Biochemist: This site mixes greasy leucines with charged arginines, so a binder has to cover hydrocarbon without leaving charges unpartnered. The target is a BON domain-containing protein from Gemmataceae, and the binder is an antibody Fv.

The target sequence: MLHTPTGPVHVLPAHAAEPESTALLLAADIRLRHRGLLRELCIEVRDGGAVLHGHAVSYYGKQMALHEARRIGIAVVANRIVVDH

The starting heavy and light variable domains: VH: EVQLVESGGDLVKPGGSLKLSCAASGFTFSNSVMSWVRQTPDKRLEWVATILSPNGETYYPDTVKGRFTISRDNAKNTLYLQMSSLKSEDTAMYYCTRGRLDLTLGDLTLEYWGQGTSVTVSS VL: NIMMTQSPSSLAVSAGEKVTMNCKSSQSLLDEFENINYLAWYQQKPGQSPKLLIYWASTRESGVPDRFTGSGSGTDFTLTISSVQTEDLAVYYCHQDYDFDSQTFGGGTKLEIK

Structural biologist: The structures and outcomes here are computed predictions, plausible but untested. H: and L: mark the antibody's heavy and light chains, each numbered sequentially, and residues without a prefix are the target's. Each step is compared with the incumbent, the best design so far.

Biochemist: What does H:L108V, in CDR-H3, do?

Structural biologist: The prediction is about level, so the starting design stays. Valine lies against Leu32 just as leucine does, while H:Leu52 picks up Asp29 and H:Tyr59 picks up Arg33. A shorter hydrophobic side chain seems adequate here.

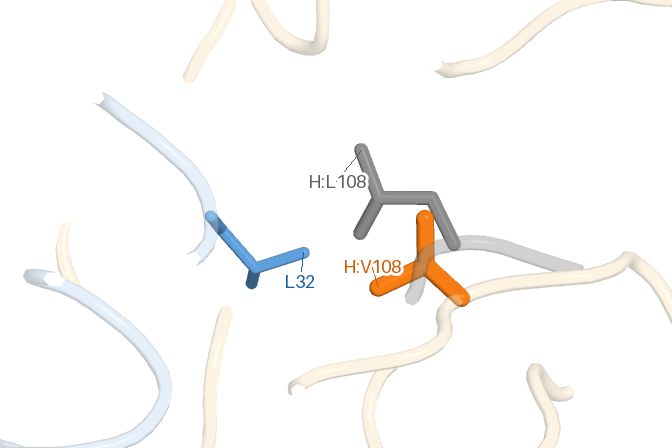
H:L108V beside Leu32, with the old side chain gray, the new one orange and target residues blue. Each close-up shows one of several predicted models, with close polar atoms joined by dashes; the text follows the consensus of the predictions, so the two can differ.

Biochemist: And L:Y98Q, in CDR-L3?

Structural biologist: A large predicted loss. The tyrosine rests against Arg35, and with glutamine the antibody has no reliable placement. A broad ring probably supports the arginine better than a flexible amide can.

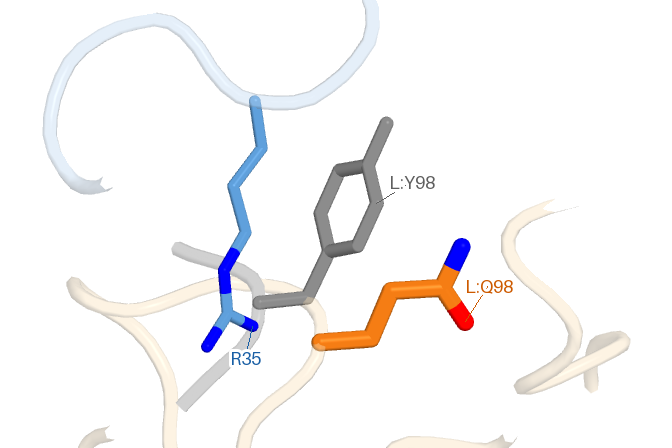
L:Y98Q with Arg35.

Biochemist: What about L:E34Y, in CDR-L1?

Structural biologist: It comes out far behind in the prediction. Glutamate forms a salt bridge with Arg31 and leans on Arg39, whereas the variant's binding geometry is uncertain. A bulky ring may be a poor fit between these arginines.

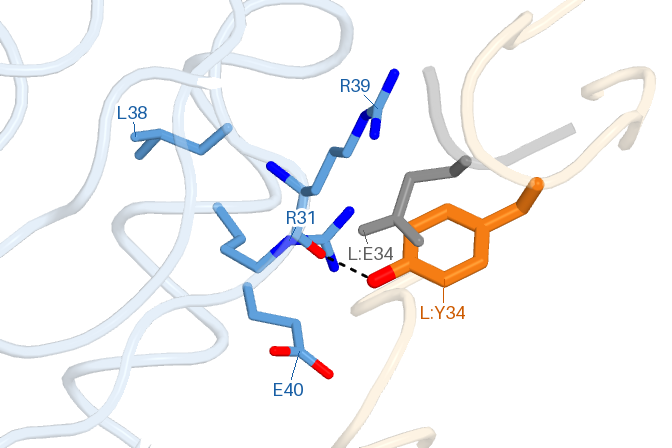
L:E34Y among Arg31, Leu38, Arg39 and Glu40.

Biochemist: How does H:G106E fare, in CDR-H3?

Structural biologist: The predicted loss is large, and no convincing complex emerges. The glycine makes a backbone hydrogen bond with Arg35. Glutamate might seem a natural partner for arginine, but a side chain here could crowd the interface or disfavor the loop's shape.

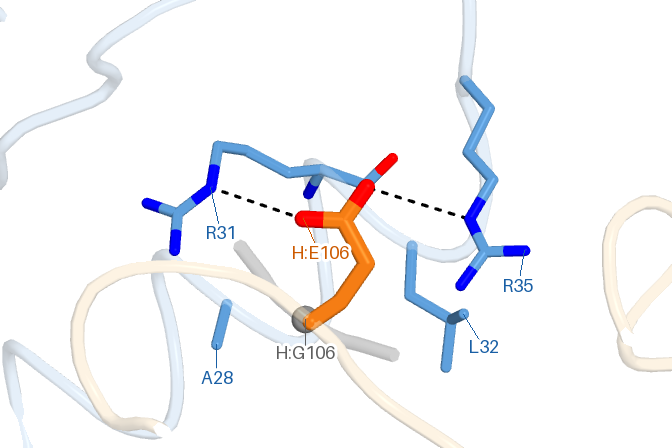
H:G106E near Ala28, Arg31, Leu32 and Arg35.

Biochemist: And H:T104W, in the same loop?

Structural biologist: That falls behind in the prediction. Threonine has a backbone hydrogen bond with Arg31, while the tryptophan variant cannot be placed with confidence. The indole may be too big for this spot.

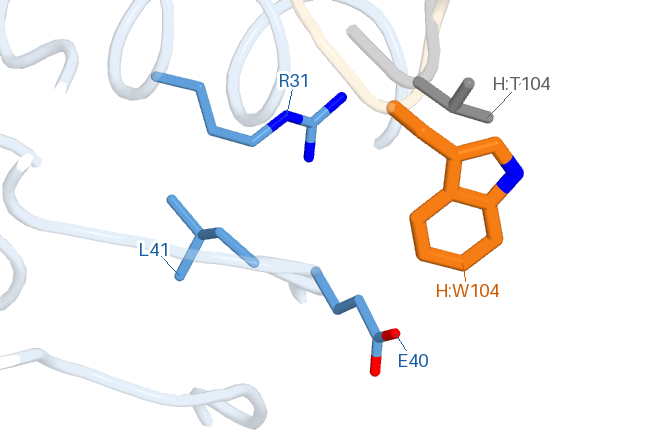
H:T104W near Arg31, Glu40 and Leu41.

Biochemist: What happens with H:N55T, in CDR-H2?

Structural biologist: It comes out ahead in the prediction and becomes the incumbent. Threonine keeps asparagine's hydrogen bond to Asp29 and adds contact with Ile72. Having both a hydroxyl and a methyl group plausibly suits a spot where an acid sits beside a hydrophobic residue.

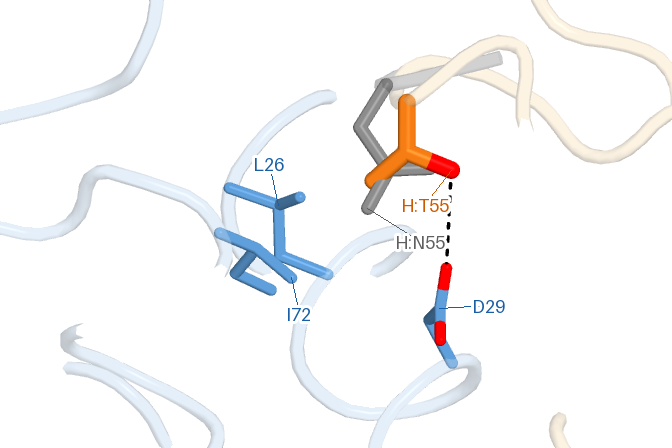
H:N55T with Leu26, Asp29 and Ile72.

Biochemist: What does H:T104S do to that design?

Structural biologist: There is no clear predicted change, so it is set aside. In this incumbent, threonine only grazes Arg31, and serine regains the backbone hydrogen bond. H:Leu52 also meets Leu32, and L:Tyr98 gains a backbone hydrogen bond with Arg35, yet the extra contacts bring no evident benefit.

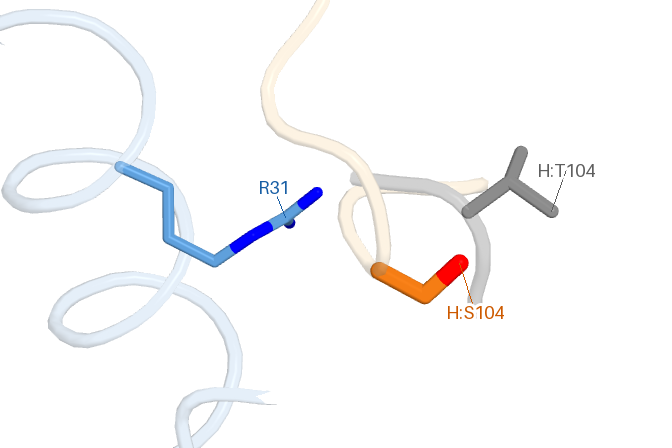
H:T104S beside Arg31.

Biochemist: And H:S53D, in CDR-H2?

Structural biologist: A predicted loss. Both serine and aspartate merely brush Leu25, but H:Thr55 loses its hydrogen bond to Asp29. The effect looks indirect, perhaps because the new charge shifts the loop or is unwelcome near the target's acid.

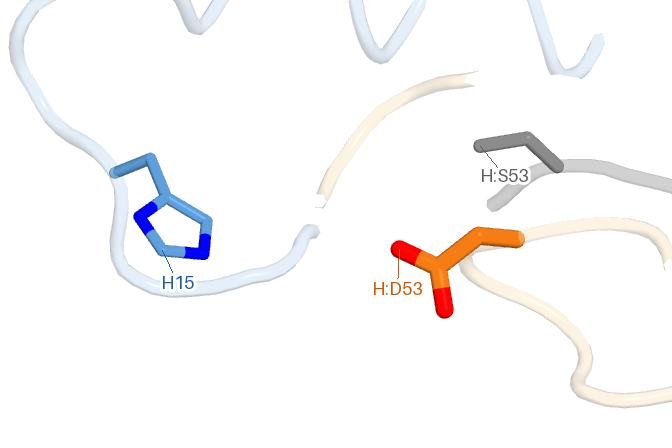
H:S53D near His15.

Biochemist: How about L:Y98L?

Structural biologist: Leucine comes out behind in the prediction. It hardly reaches Arg35, and L:Tyr38 loses its hydrogen bond to that arginine, although H:Leu52 gains Leu32. With the glutamine result, this suggests that the flat ring offers more than hydrophobicity.

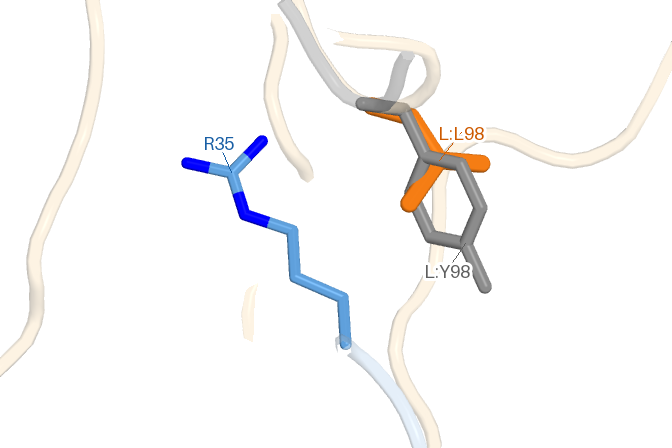
L:Y98L beside Arg35.

Biochemist: What comes of H:P54V, in CDR-H2?

Structural biologist: A predicted gain, making this the incumbent. Valine keeps proline's contacts with Leu25 and Leu26 and extends to His15 and Thr22. His15 also gains hydrogen bonds with the H:Ser30 backbone and with H:Asn31, both in CDR-H1. Engaging this target loop apparently outweighs losing the bond between H:Thr55 and Asp29.

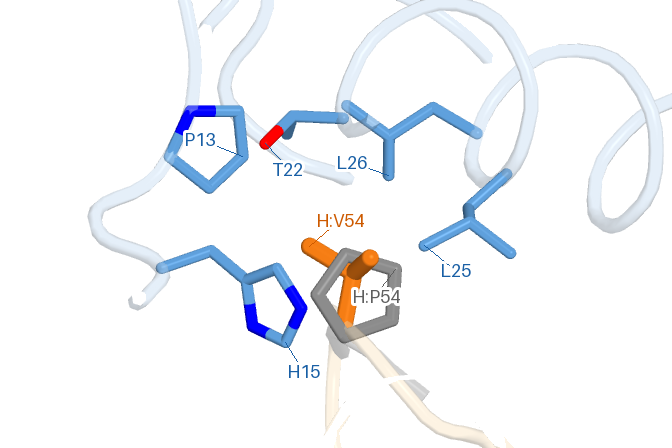
H:P54V among Pro13, His15, Thr22, Leu25 and Leu26.

Biochemist: What about H:E57D, H:D107Y and L:D99N together?

Structural biologist: They finish about even in the prediction and are not kept. In CDR-H2, H:Asp57 preserves the salt bridge to Arg71. In CDR-H3, H:Tyr107 covers Ala28 and Leu32 and makes a backbone hydrogen bond with Arg35, where aspartate had only glancing contact. Position L:99, in CDR-L3, stays free of lasting contacts. Other gains, including H:Tyr59 against Arg33, come with losses, including H:Gly106 from Arg35 and H:Leu108 from Leu32.

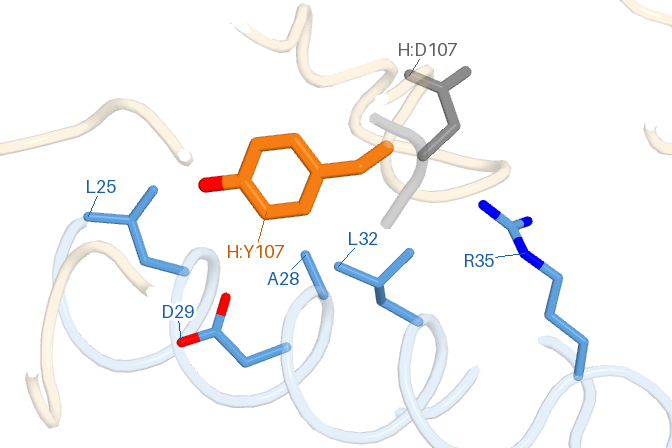
H:D107Y with Leu25, Ala28, Asp29, Leu32 and Arg35.

Biochemist: And H:V54L?

Structural biologist: The prediction puts it far behind. Leucine retains Leu25 and Leu26 and reaches Ile72, but gives up His15 and Thr22, and the CDR-H1 hydrogen bonds to His15 vanish. Valine's compact branching seems to fit this niche better than either proline's ring or leucine's longer chain.

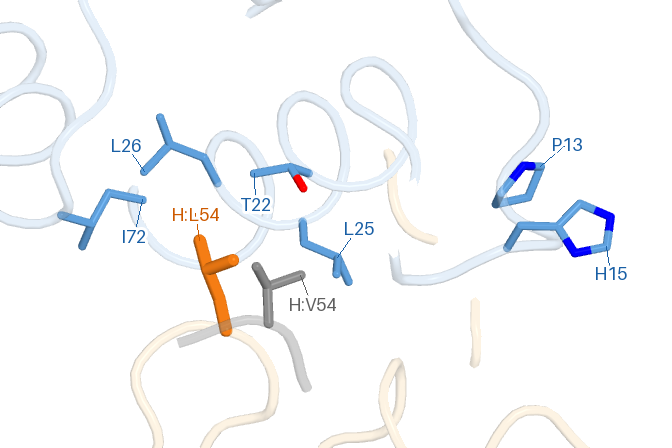
H:V54L among His15, Thr22, Leu25, Leu26 and Ile72.

Biochemist: How does the combination of H:D107K, L:E34A and L:Y38F do?

Structural biologist: It brings a large predicted loss, with no dependable placement. Alanine removes the salt-bridge partner of Arg31, phenylalanine removes the CDR-L1 hydroxyl that bonds to Arg35, and lysine puts a positive charge near that same arginine. Any could hurt, and this step cannot separate them.

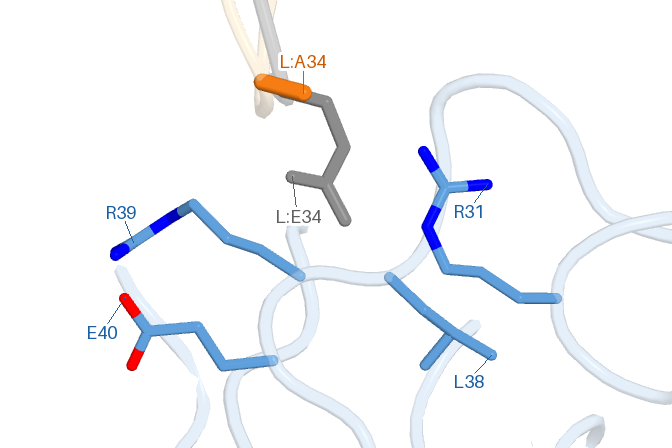
L:E34A near Arg31, Leu38, Arg39 and Glu40, with the variant overlaid on the earlier design's pose.

Biochemist: And H:T104S with L:Y98L and L:F100V?

Structural biologist: Roughly a tie in the prediction, so the incumbent stands. Serine makes the backbone hydrogen bond with Arg31. In CDR-L3, leucine again only skims Arg35, and valine keeps phenylalanine's contact with Leu32 but drops Arg33. L:Tyr38 loses its bond to Arg35, and H:Val54 leaves Thr22. The contacts do not explain why L:Y98L, a predicted loss alone, is tolerated here.

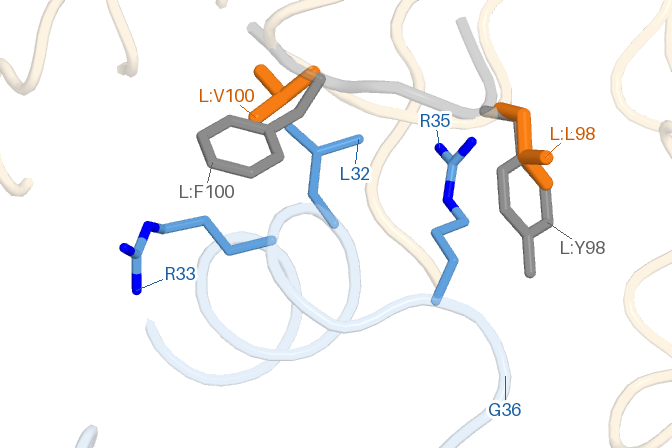
L:F100V and L:Y98L with Leu32, Arg33, Arg35 and Gly36.

Biochemist: What about L:D31E, L:E34S and L:Y98H?

Structural biologist: Together they land far behind in the prediction. In CDR-L1, L:Glu31 touches Arg35 and Gly36 but lacks aspartate's hydrogen bond to the Gly36 backbone, and serine gives up the Arg31 salt bridge. Histidine scarcely meets Arg35. The heavy chain gains backbone bonds with Asp29 but lets go of His15, suggesting a shift across the interface that cannot be pinned on one mutation.

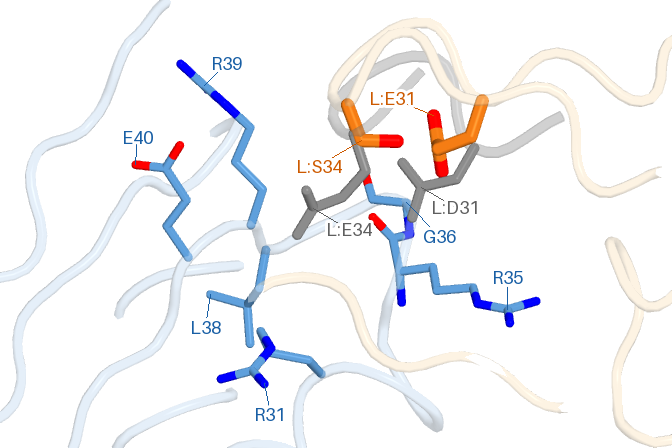
L:D31E and L:E34S near Arg31, Arg35, Gly36 and Arg39.

Biochemist: And H:T104S with H:D107Y and L:D99N?

Structural biologist: This set comes out ahead in the prediction and becomes the incumbent. Tyrosine covers Ala28 and Leu32, which plausibly suits that hydrophobic surface better than aspartate does. Serine only brushes Arg31, and L:Asn99 has no persistent contact. L:Asp31 settles against Gly36, while H:Val54 leaves Thr22, H:Gly106 leaves Arg35 and H:Leu108 leaves Leu32. The credit belongs to the set, since H:T104S alone was neutral, as were the other two alongside H:E57D.

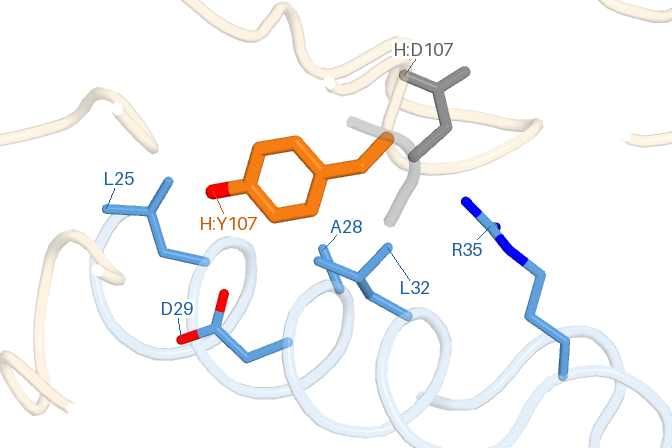
H:D107Y with Leu25, Ala28, Asp29, Leu32 and Arg35.

Biochemist: What does L:Y38F do alone?

Structural biologist: It gives a large predicted loss. Either ring lies against Arg35, and in this incumbent the tyrosine shows no hydrogen bond to it, so local contacts do not explain the result. However, H:Ser30, H:Asn31 and H:Val54 all lose His15, hinting that the hydroxyl helps orient the whole antibody.

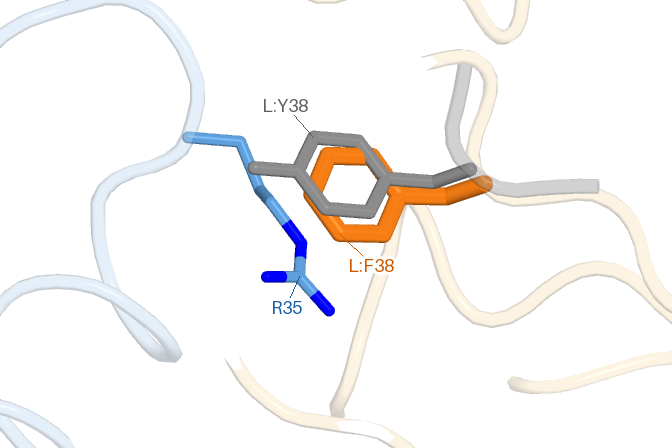
L:Y38F beside Arg35.

Biochemist: And L:E34Q?

Structural biologist: The prediction is essentially unchanged, and glutamate stays. Glutamine replaces the Arg31 salt bridge with a hydrogen bond and still leans on Arg39. Given the tyrosine result, length and hydrogen bonding seem to matter more here than charge.

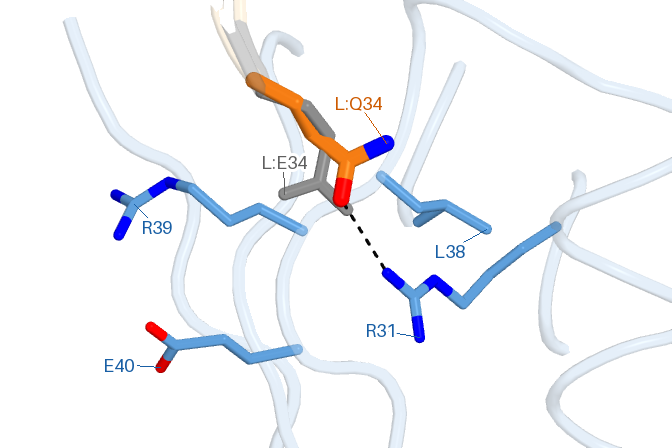
L:E34Q among Arg31, Leu38, Arg39 and Glu40.

Biochemist: Which design is best overall?

Structural biologist: The one carrying H:P54V, H:N55T, H:T104S, H:D107Y and L:D99N. It comes out far ahead of the start in the prediction, with a confidently modelled interface.

Its sequences: VH: EVQLVESGGDLVKPGGSLKLSCAASGFTFSNSVMSWVRQTPDKRLEWVATILSVTGETYYPDTVKGRFTISRDNAKNTLYLQMSSLKSEDTAMYYCTRGRLDLSLGYLTLEYWGQGTSVTVSS VL: NIMMTQSPSSLAVSAGEKVTMNCKSSQSLLDEFENINYLAWYQQKPGQSPKLLIYWASTRESGVPDRFTGSGSGTDFTLTISSVQTEDLAVYYCHQDYNFDSQTFGGGTKLEIK

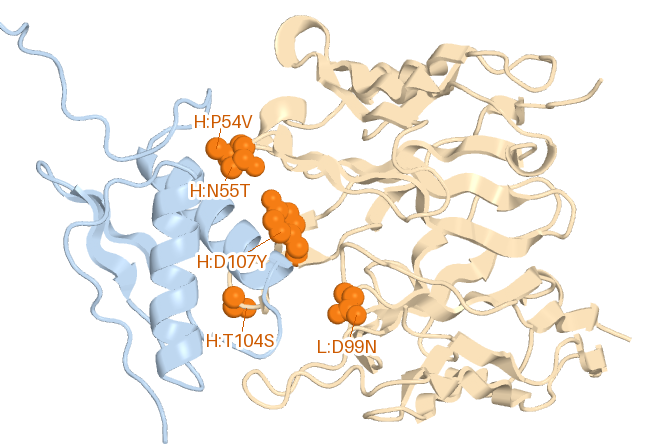
The final complex, with the target pale blue, the binder pale orange and side chains that differ from the start as orange spheres.

Biochemist: So what does this target want from a binder?

Structural biologist: On the heavy chain, the predictions favor compact valine at H:54 against His15, Leu25 and Leu26, with H:Ser30 and H:Asn31 hydrogen bonding to His15. They favor threonine at H:55 beside Ile72, accept either acid at H:57 opposite Arg71, and support tyrosine at H:107 over Ala28 and Leu32, though only in combination.

On the light chain, they favor tyrosines at L:38 and L:98 against Arg35, and glutamate or glutamine at L:34 for Arg31. The modelled interface also includes the L:Asp97 salt bridge to Arg35 and the broad contact of L:Phe33 around Leu37 to Arg39, neither probed by mutation.

The predictions disfavor aspartate at H:53, leucine at H:54, tryptophan at H:104, glutamate in place of H:Gly106, tyrosine at L:34, phenylalanine at L:38 and, as lone changes, glutamine or leucine at L:98.